User: The target is an HTH marR-type domain-containing protein.
Target sequence: MTAEQQHPRRLDDTEMETWLPVIRFVQLLPQVLDRTLKEEVGLNHARYAILVTLAGQGESAVTMTELARIAGLSRSRLSHALDSLEERGWVTRTSCGSDKRTLSAALTPAGREMLRTAAPVHVEQVRELVLDPLTAQEREQLGAILGKLLPGVTAAL
Starting minibinder sequence: SLEALKRAQEVVSVWYTSVRTLEFLVDDEGEPVSEEMKEALRRVMKELARMLEALREMIDEEERRQ

The predicted pose of the binder on its target:
């Protein structure tokens, strides 16, 4: 009695035992990181993303169009977030050069100081959730394993 | 679905901000990460930014259909 059915080869139990924790880790970790930022710093993700993005531009201003693109926000949601940040004194908005309708946003010294106190919270979380539970050898192995896998993923994009 | 795309965008944005935060920080002596590590971080940020742009386009297209 040989009933041969053509169907995709399923993952076996050992393969599934590897794959399911990867799925759960990828799904759960960013939620925890974002939650802690809200709880410890008092900023929602959109506001924090704006601040840290501006910090990466040094002292330079960033146009509203570019900032919306990077932060993944509509222009109206970006404007509301910036209103809040400007009210707190962390961001300024100015006209951009010869285009008087184009606004740019820049981080103030108070905004940079806010980031100086908030950014360590994020790093402490990465240590506590990901690094500290692993031995030094396990950290190196994890980095090597991911370094092996990532080129295939990025090339498929 | 539009909801799934927006959730994906949120997750990618969290990773982007994480990488930006790592670049922002200095050690106890005020020294930033090495130039080699900065280059690695910028490569990751570039990859994530491309994903955010692609997701924005997919969301915009889906919103036009609805």
């Amino acid at each position: 009695m040989t009933a041969e059915q053509q169907h995709p080869r399923r993952l076996d139990d050992t393969e599934m035992e590897t794959w399911l924790p990867v799925i759960r880790f990828v799904q759960l970790l960013p939620q925890v990181l974002d939650r802690t930022l809200k709880e410890e710093v008092g900023l929602n993700h959109a506001r924090y993303a704006i601040l840290v993005t501006l910090a990466g531009q040094g002292e330079s201003a960033v146009t509203m169009t570019e900032l919306a693109r990077i932060a993944g926000l509509s222009r109206s949601r970006l404007s509301h977030a910036l209103d809040s940040l400007e009210e707190r004194g962390w961001v300024t908005r100015t006209s951009c050069g010869s285009d008087k309708r184009t606004l740019s946003a820049a981080l103030t010294p108070a905004g940079r100081e806010m980031l100086r106190t908030a950014a360590p919270v994020h790093v402490e979380q990465v240590r506590e959730l990901v690094l500290d539970p692993l031995t030094a050898q396990e950290r190196e192995q994890l980095g090597a394993i991911l370094g092996k896998l990532l080129p295939g993923v990025t090339a498929a994009l | 679905s539009l909801e799934a795309l927006k959730r994906a965008q949120e997750v990618v944005s969290v990773w982007y901000t994480s990488v930006r935060t790592l670049e922002f920080l200095v050690d106890d002596e005020g020294e930033p990460v090495s130039e080699e590590m900065k280059e690695a971080l910028r490569r990751v940020m570039k990859e994530l930014a491309r994903m955010l742009e692609a997701l924005r386009e997919m969301i915009d297209e889906e919103e036009r259909r609805q």

Expert: All the structures and binding effects discussed here are computed predictions, not measurements.

User: What does E47L/E53M/R56G do to the starting binder?

Expert: This design scores above the start and becomes the parent. All three edits lie in helix 2. Leu47 packs against target Leu157, where Glu47 had no stable contact. Met53 lies against target Glu66 and Arg69, whereas Glu53 only grazed Arg69, and Gly56 removes an arginine that brushed target Ala68, Gly72 and Leu73. Elsewhere, binder Arg20 gains target Gly56, binder Leu52 gains target Ile70, and binder Glu57 forms a salt bridge with target Arg69. Added nonpolar packing may help, but no edit can be credited alone.

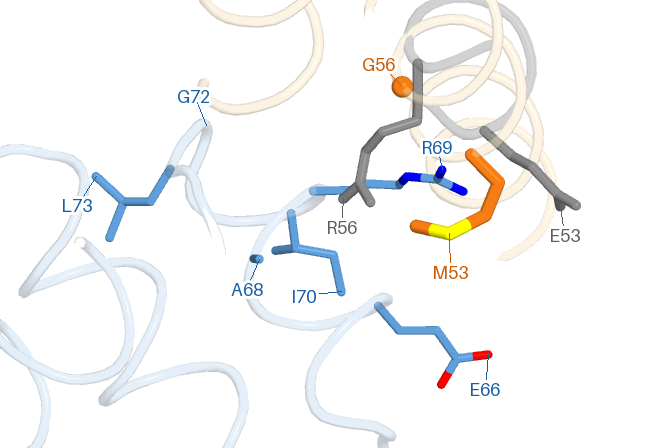
E53M and R56G near target Glu66, Arg69 and Leu73, with old side chains in gray, new ones in orange and target residues in blue. Each close-up shows one of several predicted models, with close polar atoms joined by dashes; the discussion ignores those that don't recur across predictions.

User: What about T17E in helix 1?

Expert: It ranks far lower than the parent. Binder Thr17 nestles among target His45, Tyr48, Ala49 and Val52, and with glutamate there the binder cannot be placed reliably. The pocket probably cannot accommodate a longer, charged side chain.

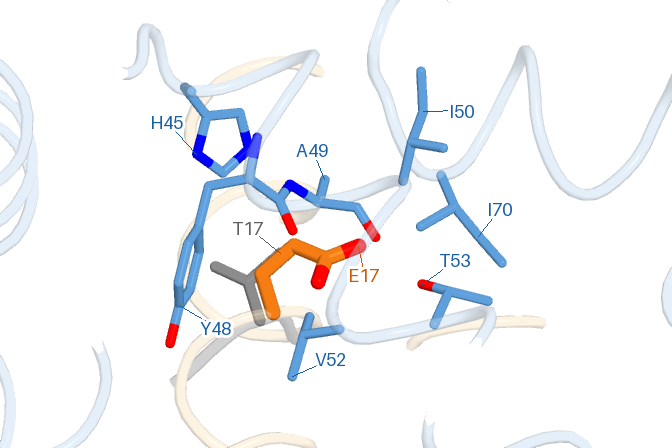
T17E laid onto the parent's pose, among target His45, Tyr48, Ala49 and Val52.

User: How does F24L/L52E/E57K fare?

Expert: It is predicted to be strongly deleterious and is dropped. In the parent, Phe24 covers target Ala55, Leu115, Arg116 and Ala119, Leu52 meets target Ile70, and Glu57 pairs with target Arg69. The variant has no dependable pose. Shrinking the aromatic residue, charging a nonpolar contact and reversing a paired charge could each contribute.

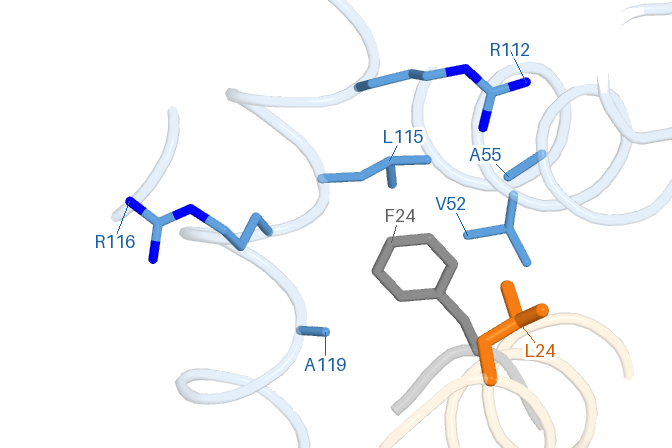
F24L beside target Ala55, Leu115, Arg116 and Ala119.

User: And L52Y by itself?

Expert: The modelled interface deteriorates sharply, so Leu52 stays. That leucine rests on target Ile70, while tyrosine leaves the binder's placement uncertain. A rigid ring with a polar tip may fit poorly where an aliphatic side chain sat.

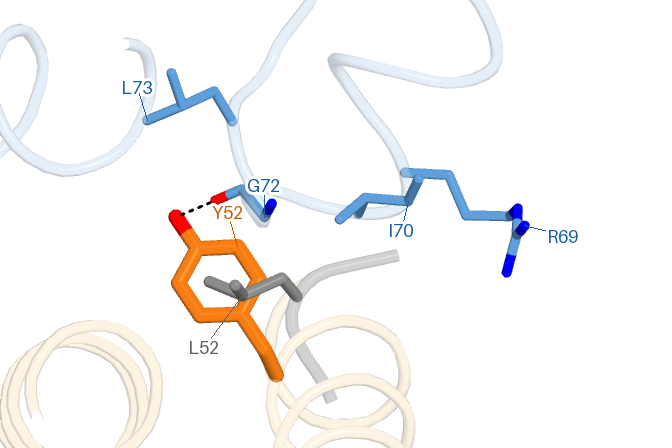
L52Y near target Arg69, Ile70 and Leu73.

User: What happens with Y16R/M53Y/G56Q?

Expert: This design scores far below the parent. In helix 1, Arg16 keeps Tyr16's packing against target Ile70 and adds a hydrogen bond to its backbone. However, Tyr53 loses methionine's hold on target Glu66 and Arg69, and Gln56 finds no lasting partner. Binder Gln9, Ser13 and Thr17 also lose contacts, although binder Asp28 gains a salt bridge to target Arg116. The new polar bonds apparently cannot offset the losses.

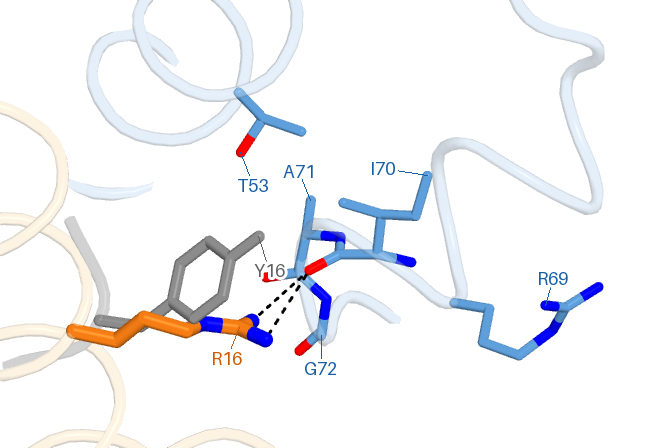
Y16R beside target Arg69, Ile70 and Ala71.

User: Does R7Q change anything?

Expert: It is predicted to be neutral, and the parent stands. Neither arginine nor glutamine at this helix 1 position engages the target consistently, which probably explains the tolerance.

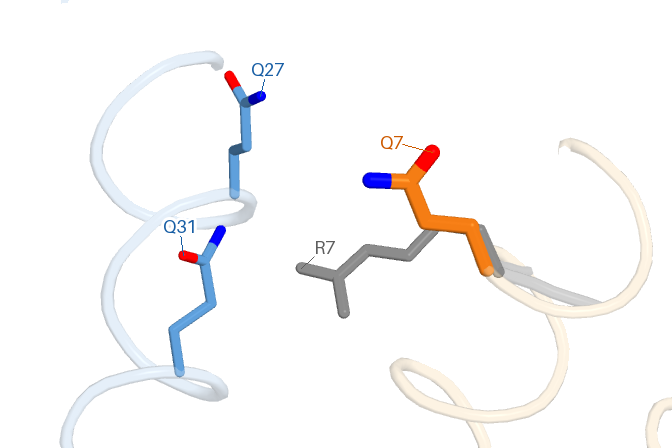
R7Q with target Gln27 and Gln31.

User: What does L52W do?

Expert: It is predicted to diminish binding greatly. Leucine's contact with target Ile70 gives way to a complex with no trustworthy arrangement. Since tryptophan is largely hydrophobic, this and the tyrosine result suggest that size and shape matter here.

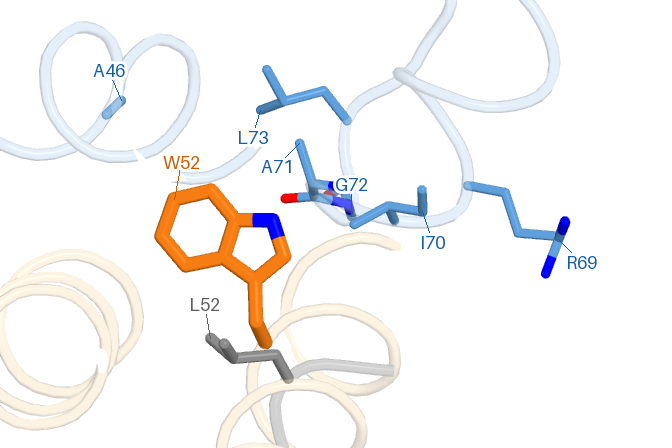
L52W near target Ala46, Ile70 and Leu73.

User: How about V11G/R20Q/L25F, all in helix 1?

Expert: The design ranks lower and is set aside. Gly11, like valine, only skims target Pro30, but glycine tends to destabilize helices. Gln20 keeps target Val52 while losing arginine's packing and backbone hydrogen bond at target Gly56. Phe25 retains target Val123 but not leucine's contacts with Ala119 and Pro120, and neighboring binder Phe24 loses much of its packing. The individual costs cannot be separated.

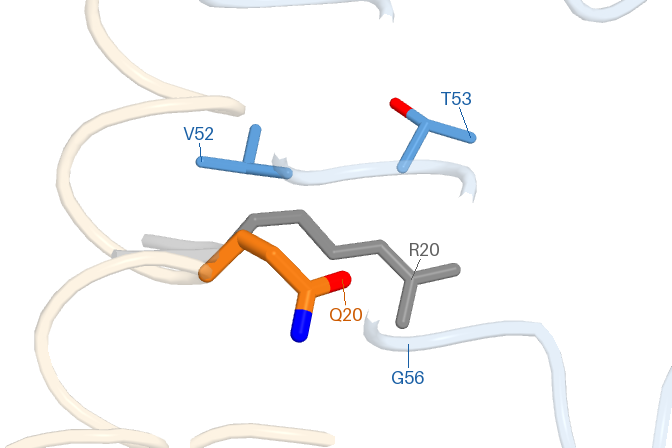
R20Q with target Val52, Thr53 and Gly56.

User: What is the effect of E10F?

Expert: It is predicted to boost binding, and this design becomes the parent. Glu10 in helix 1 had no settled partner, whereas Phe10 packs against target Asp34 and His45. The ring plausibly covers unused surface, and removing a negative charge near that aspartate may also help.

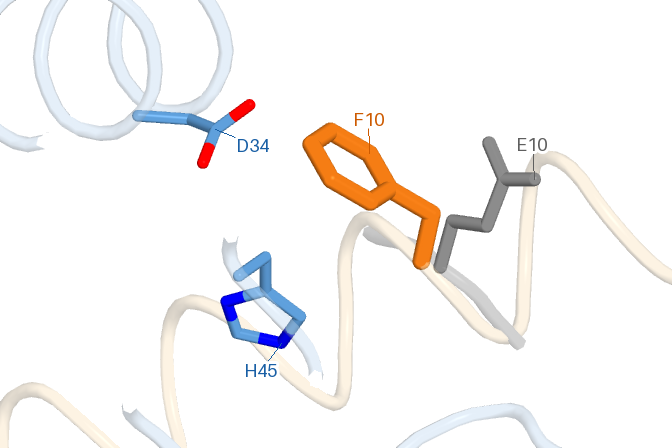
E10F beside target Asp34 and His45.

User: And Q9R/F10G/S18H?

Expert: That combination ranks far lower than the parent. Arg9 touches target Gly72 as glutamine did, but Gly10 gives up the ring's contacts. His18, also in helix 1, still meets target His122 but without serine's hydrogen bond. The binder shifts, its Ser13 losing packing with target His45 and its Thr17 with target Ala49. Which edit drives this is unresolved.

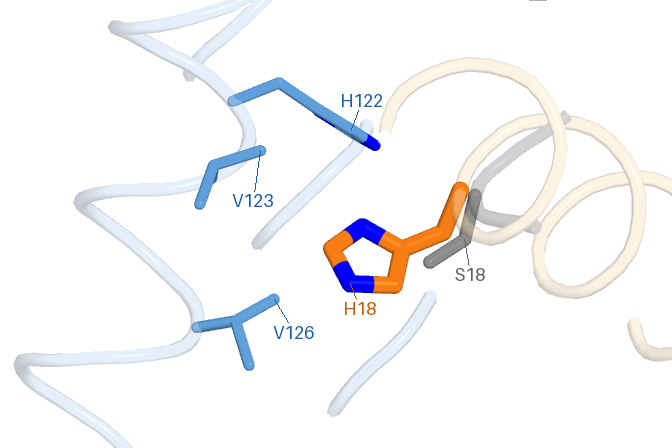
S18H near target His122, Val123 and Val126.

User: What does A49F do in helix 2?

Expert: The modelled interface improves, and the edit is carried forward. Binder Ala49 made no persistent contact, while Phe49 reaches target Glu66 and Ile70. The larger side chain seems to span a gap, extending the nonpolar patch formed by binder Leu52 and Met53.

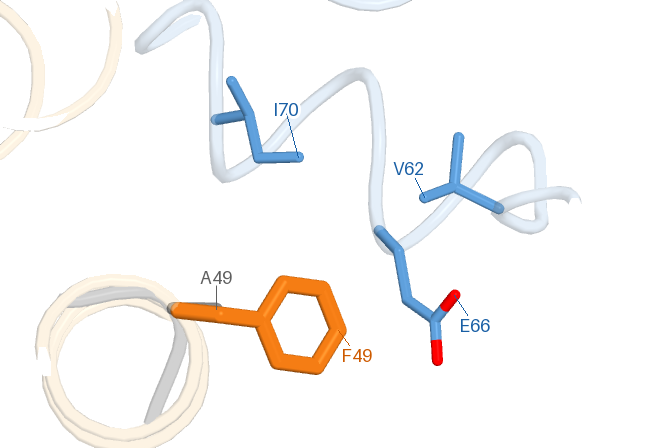
A49F with target Val62, Glu66 and Ile70.

User: How does F10G/S18H/L47E compare?

Expert: It scores about level with the parent, which is retained. Gly10 loses target Asp34 and His45, and Glu47 loses target Leu157. This time His18 both hydrogen bonds to target His122 and packs against it. Binder Val14 picks up target Asp34, while binder Thr17 loses target Val52. The gains may balance the losses. F10G and S18H are thus tolerated here, so their earlier result may reflect Q9R or the different parent.

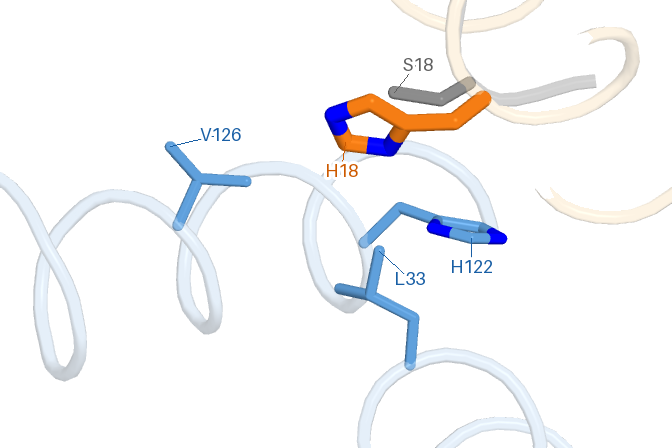
S18H with target Leu33, His122 and Val126.

User: What about E57D?

Expert: The ranking is essentially unchanged, and Glu57 stays. Both acids form a salt bridge with target Arg69, suggesting that charge matters more than length at this position.

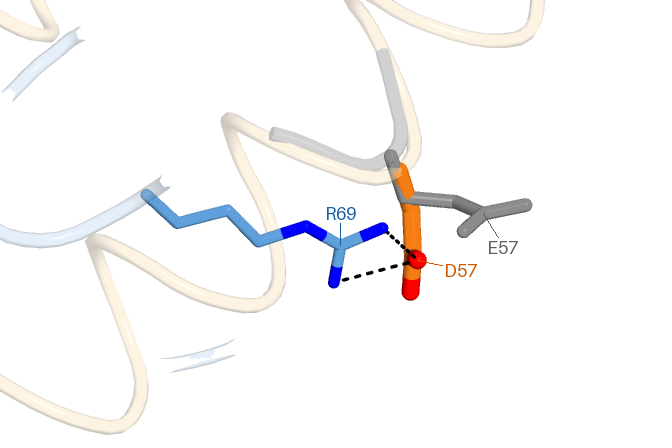
E57D beside target Arg69.

User: What comes of F10N/W15Y/F24E?

Expert: These edits are predicted to be severely deleterious. Along the parent's helix 1, Phe10 covers target Asp34 and His45, Trp15 lies on target Leu29 and Pro30, and Phe24 fills the patch around target Leu115. With smaller or more polar replacements, no convincing pose emerges. Lost hydrophobic packing is a likely cause, though no edit is isolated.

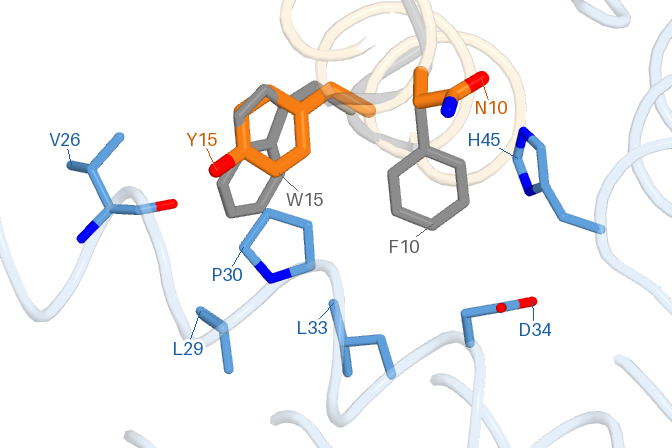
W15Y and F10N laid onto the parent's pose, near target Leu29, Pro30, Asp34 and His45.

User: And V14N/L47M/E57W?

Expert: This design scores below the parent. Asn14 in helix 1 keeps valine's contacts with target Pro30 and His45, and Met47 meets target Thr154 instead of Leu157. Trp57 merely brushes target Arg69. Losing that salt bridge may be costly, as may placing a polar amide against proline.

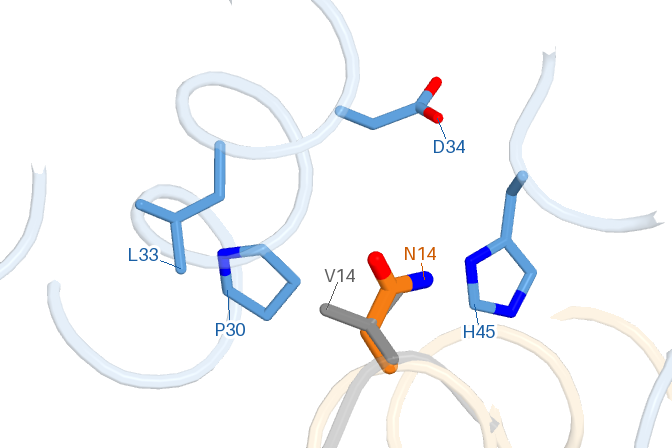
V14N among target Pro30, Leu33, Asp34 and His45.

User: What does V14Y do alone?

Expert: It is predicted to diminish binding, so Val14 remains. Tyr14 keeps target Pro30 and His45, adds target Leu33 and His122, and hydrogen bonds to the latter. These richer contacts do not explain the decline.

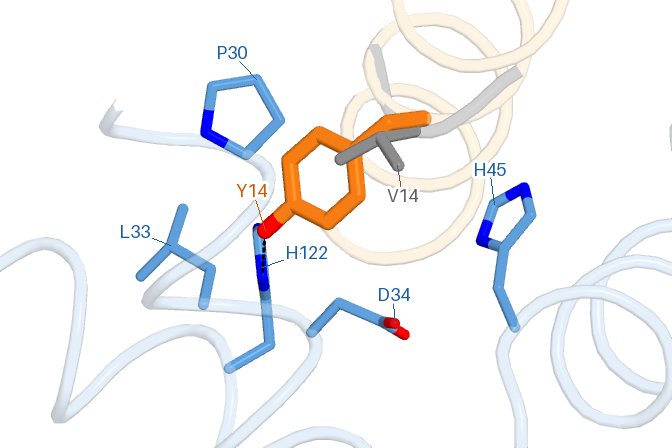
V14Y among target Pro30, Leu33, His45 and His122.

User: How does M45R in helix 2 fare?

Expert: It ranks higher and becomes the parent. Binder Met45 had no regular contact, and Arg45 only grazes target Ser60. Elsewhere, binder Arg20 gains a hydrogen bond to that serine and binder Asp28 forms salt bridges with target Arg112 and Arg116, while binder Leu25 loses target Pro120. The benefit therefore appears to be indirect.

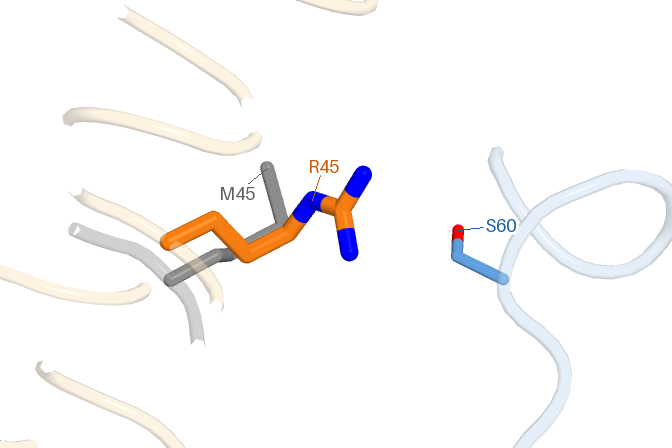
M45R near target Ser60.

User: What about T17D?

Expert: The design scores far below the parent. Threonine's fit among target His45, Tyr48, Ala49 and Val52 gives way to an undetermined pose. Aspartate is close to threonine in size yet fares like glutamate, pointing to buried negative charge as the likely problem.

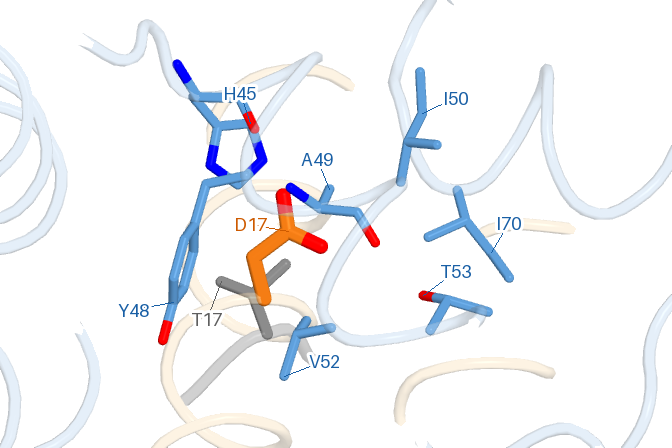
T17D laid onto the parent's pose, among target His45, Tyr48, Ala49 and Val52.

User: And G56S?

Expert: The edit is predicted to be neutral and is not kept. Ser56 packs against target Arg69, which glycine hardly reached, while binder Gln9 loses target Gly72. A small side chain seems acceptable here without offering an advantage.

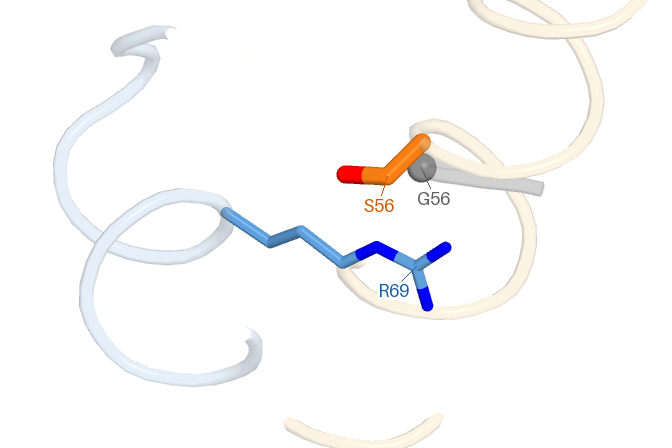
G56S beside target Arg69.

User: Which design ranks highest overall, and what does this target want from a binder?

Expert: The design carrying E10F/M45R/E47L/A49F/E53M/R56G ranks highest, far above the start, with a confidently predicted interface.
Its sequence is: SLEALKRAQFVVSVWYTSVRTLEFLVDDEGEPVSEEMKEALRRVRKLLFRMLMALGEMIDEEERRQ

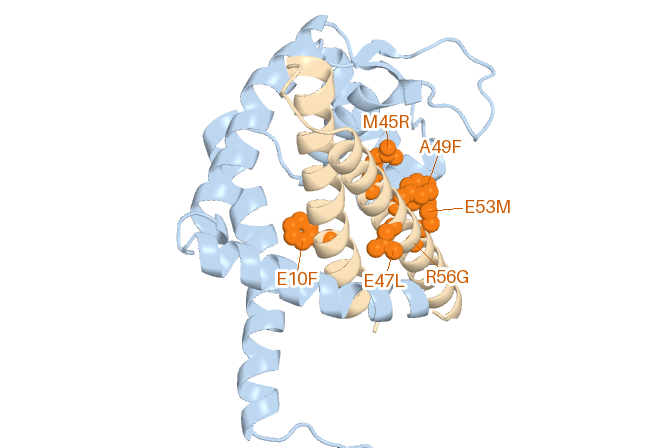
The whole final complex, with the target in pale blue, the binder in pale orange and side chains that differ from the start as orange spheres.

The predictions favor a helix 1 with small polar residues at its center and aromatic residues on either side. Binder Thr17 occupies the pocket by target Tyr48, Ala49 and Val52, while binder Ser13, Ser18 and Thr21 hydrogen bond to target His45, His122 and Tyr48, respectively. Binder Phe10, Val14 and Trp15 surround target Pro30, and binder Phe24 covers the patch around target Leu115 and Ala119. Phe10 helps as a single edit, though one combination does without it, and the evidence for Trp15 and Phe24 comes only from contacts and grouped edits.

On helix 2, they favor nonpolar packing around target Glu66 and Ile70, with phenylalanine at binder position 49, leucine at 52 and, less certainly, methionine at 53. Binder Leu47 adds a contact with target Leu157, and glycine or serine suits binder position 56. Polar partners complete the modelled interface: binder Asp28 pairs with target Arg112 and Arg116, binder Glu57 and Asp60 pair with target Arg69, and binder Arg20 hydrogen bonds to target Ser60. Either acid serves at binder position 57, and arginine is preferred to methionine at 45.

Within the binder, the predictions argue most clearly against an acid at 17, tyrosine or tryptophan at 52, and tyrosine at 14. Grouped edits also caution against stripping helix 1 of its aromatic residues or giving up the acid at 57. Added rings are favored at 10 and 49, where the original side chains left the target untouched, and disfavored at 14 and 52, where aliphatic residues already pack against it.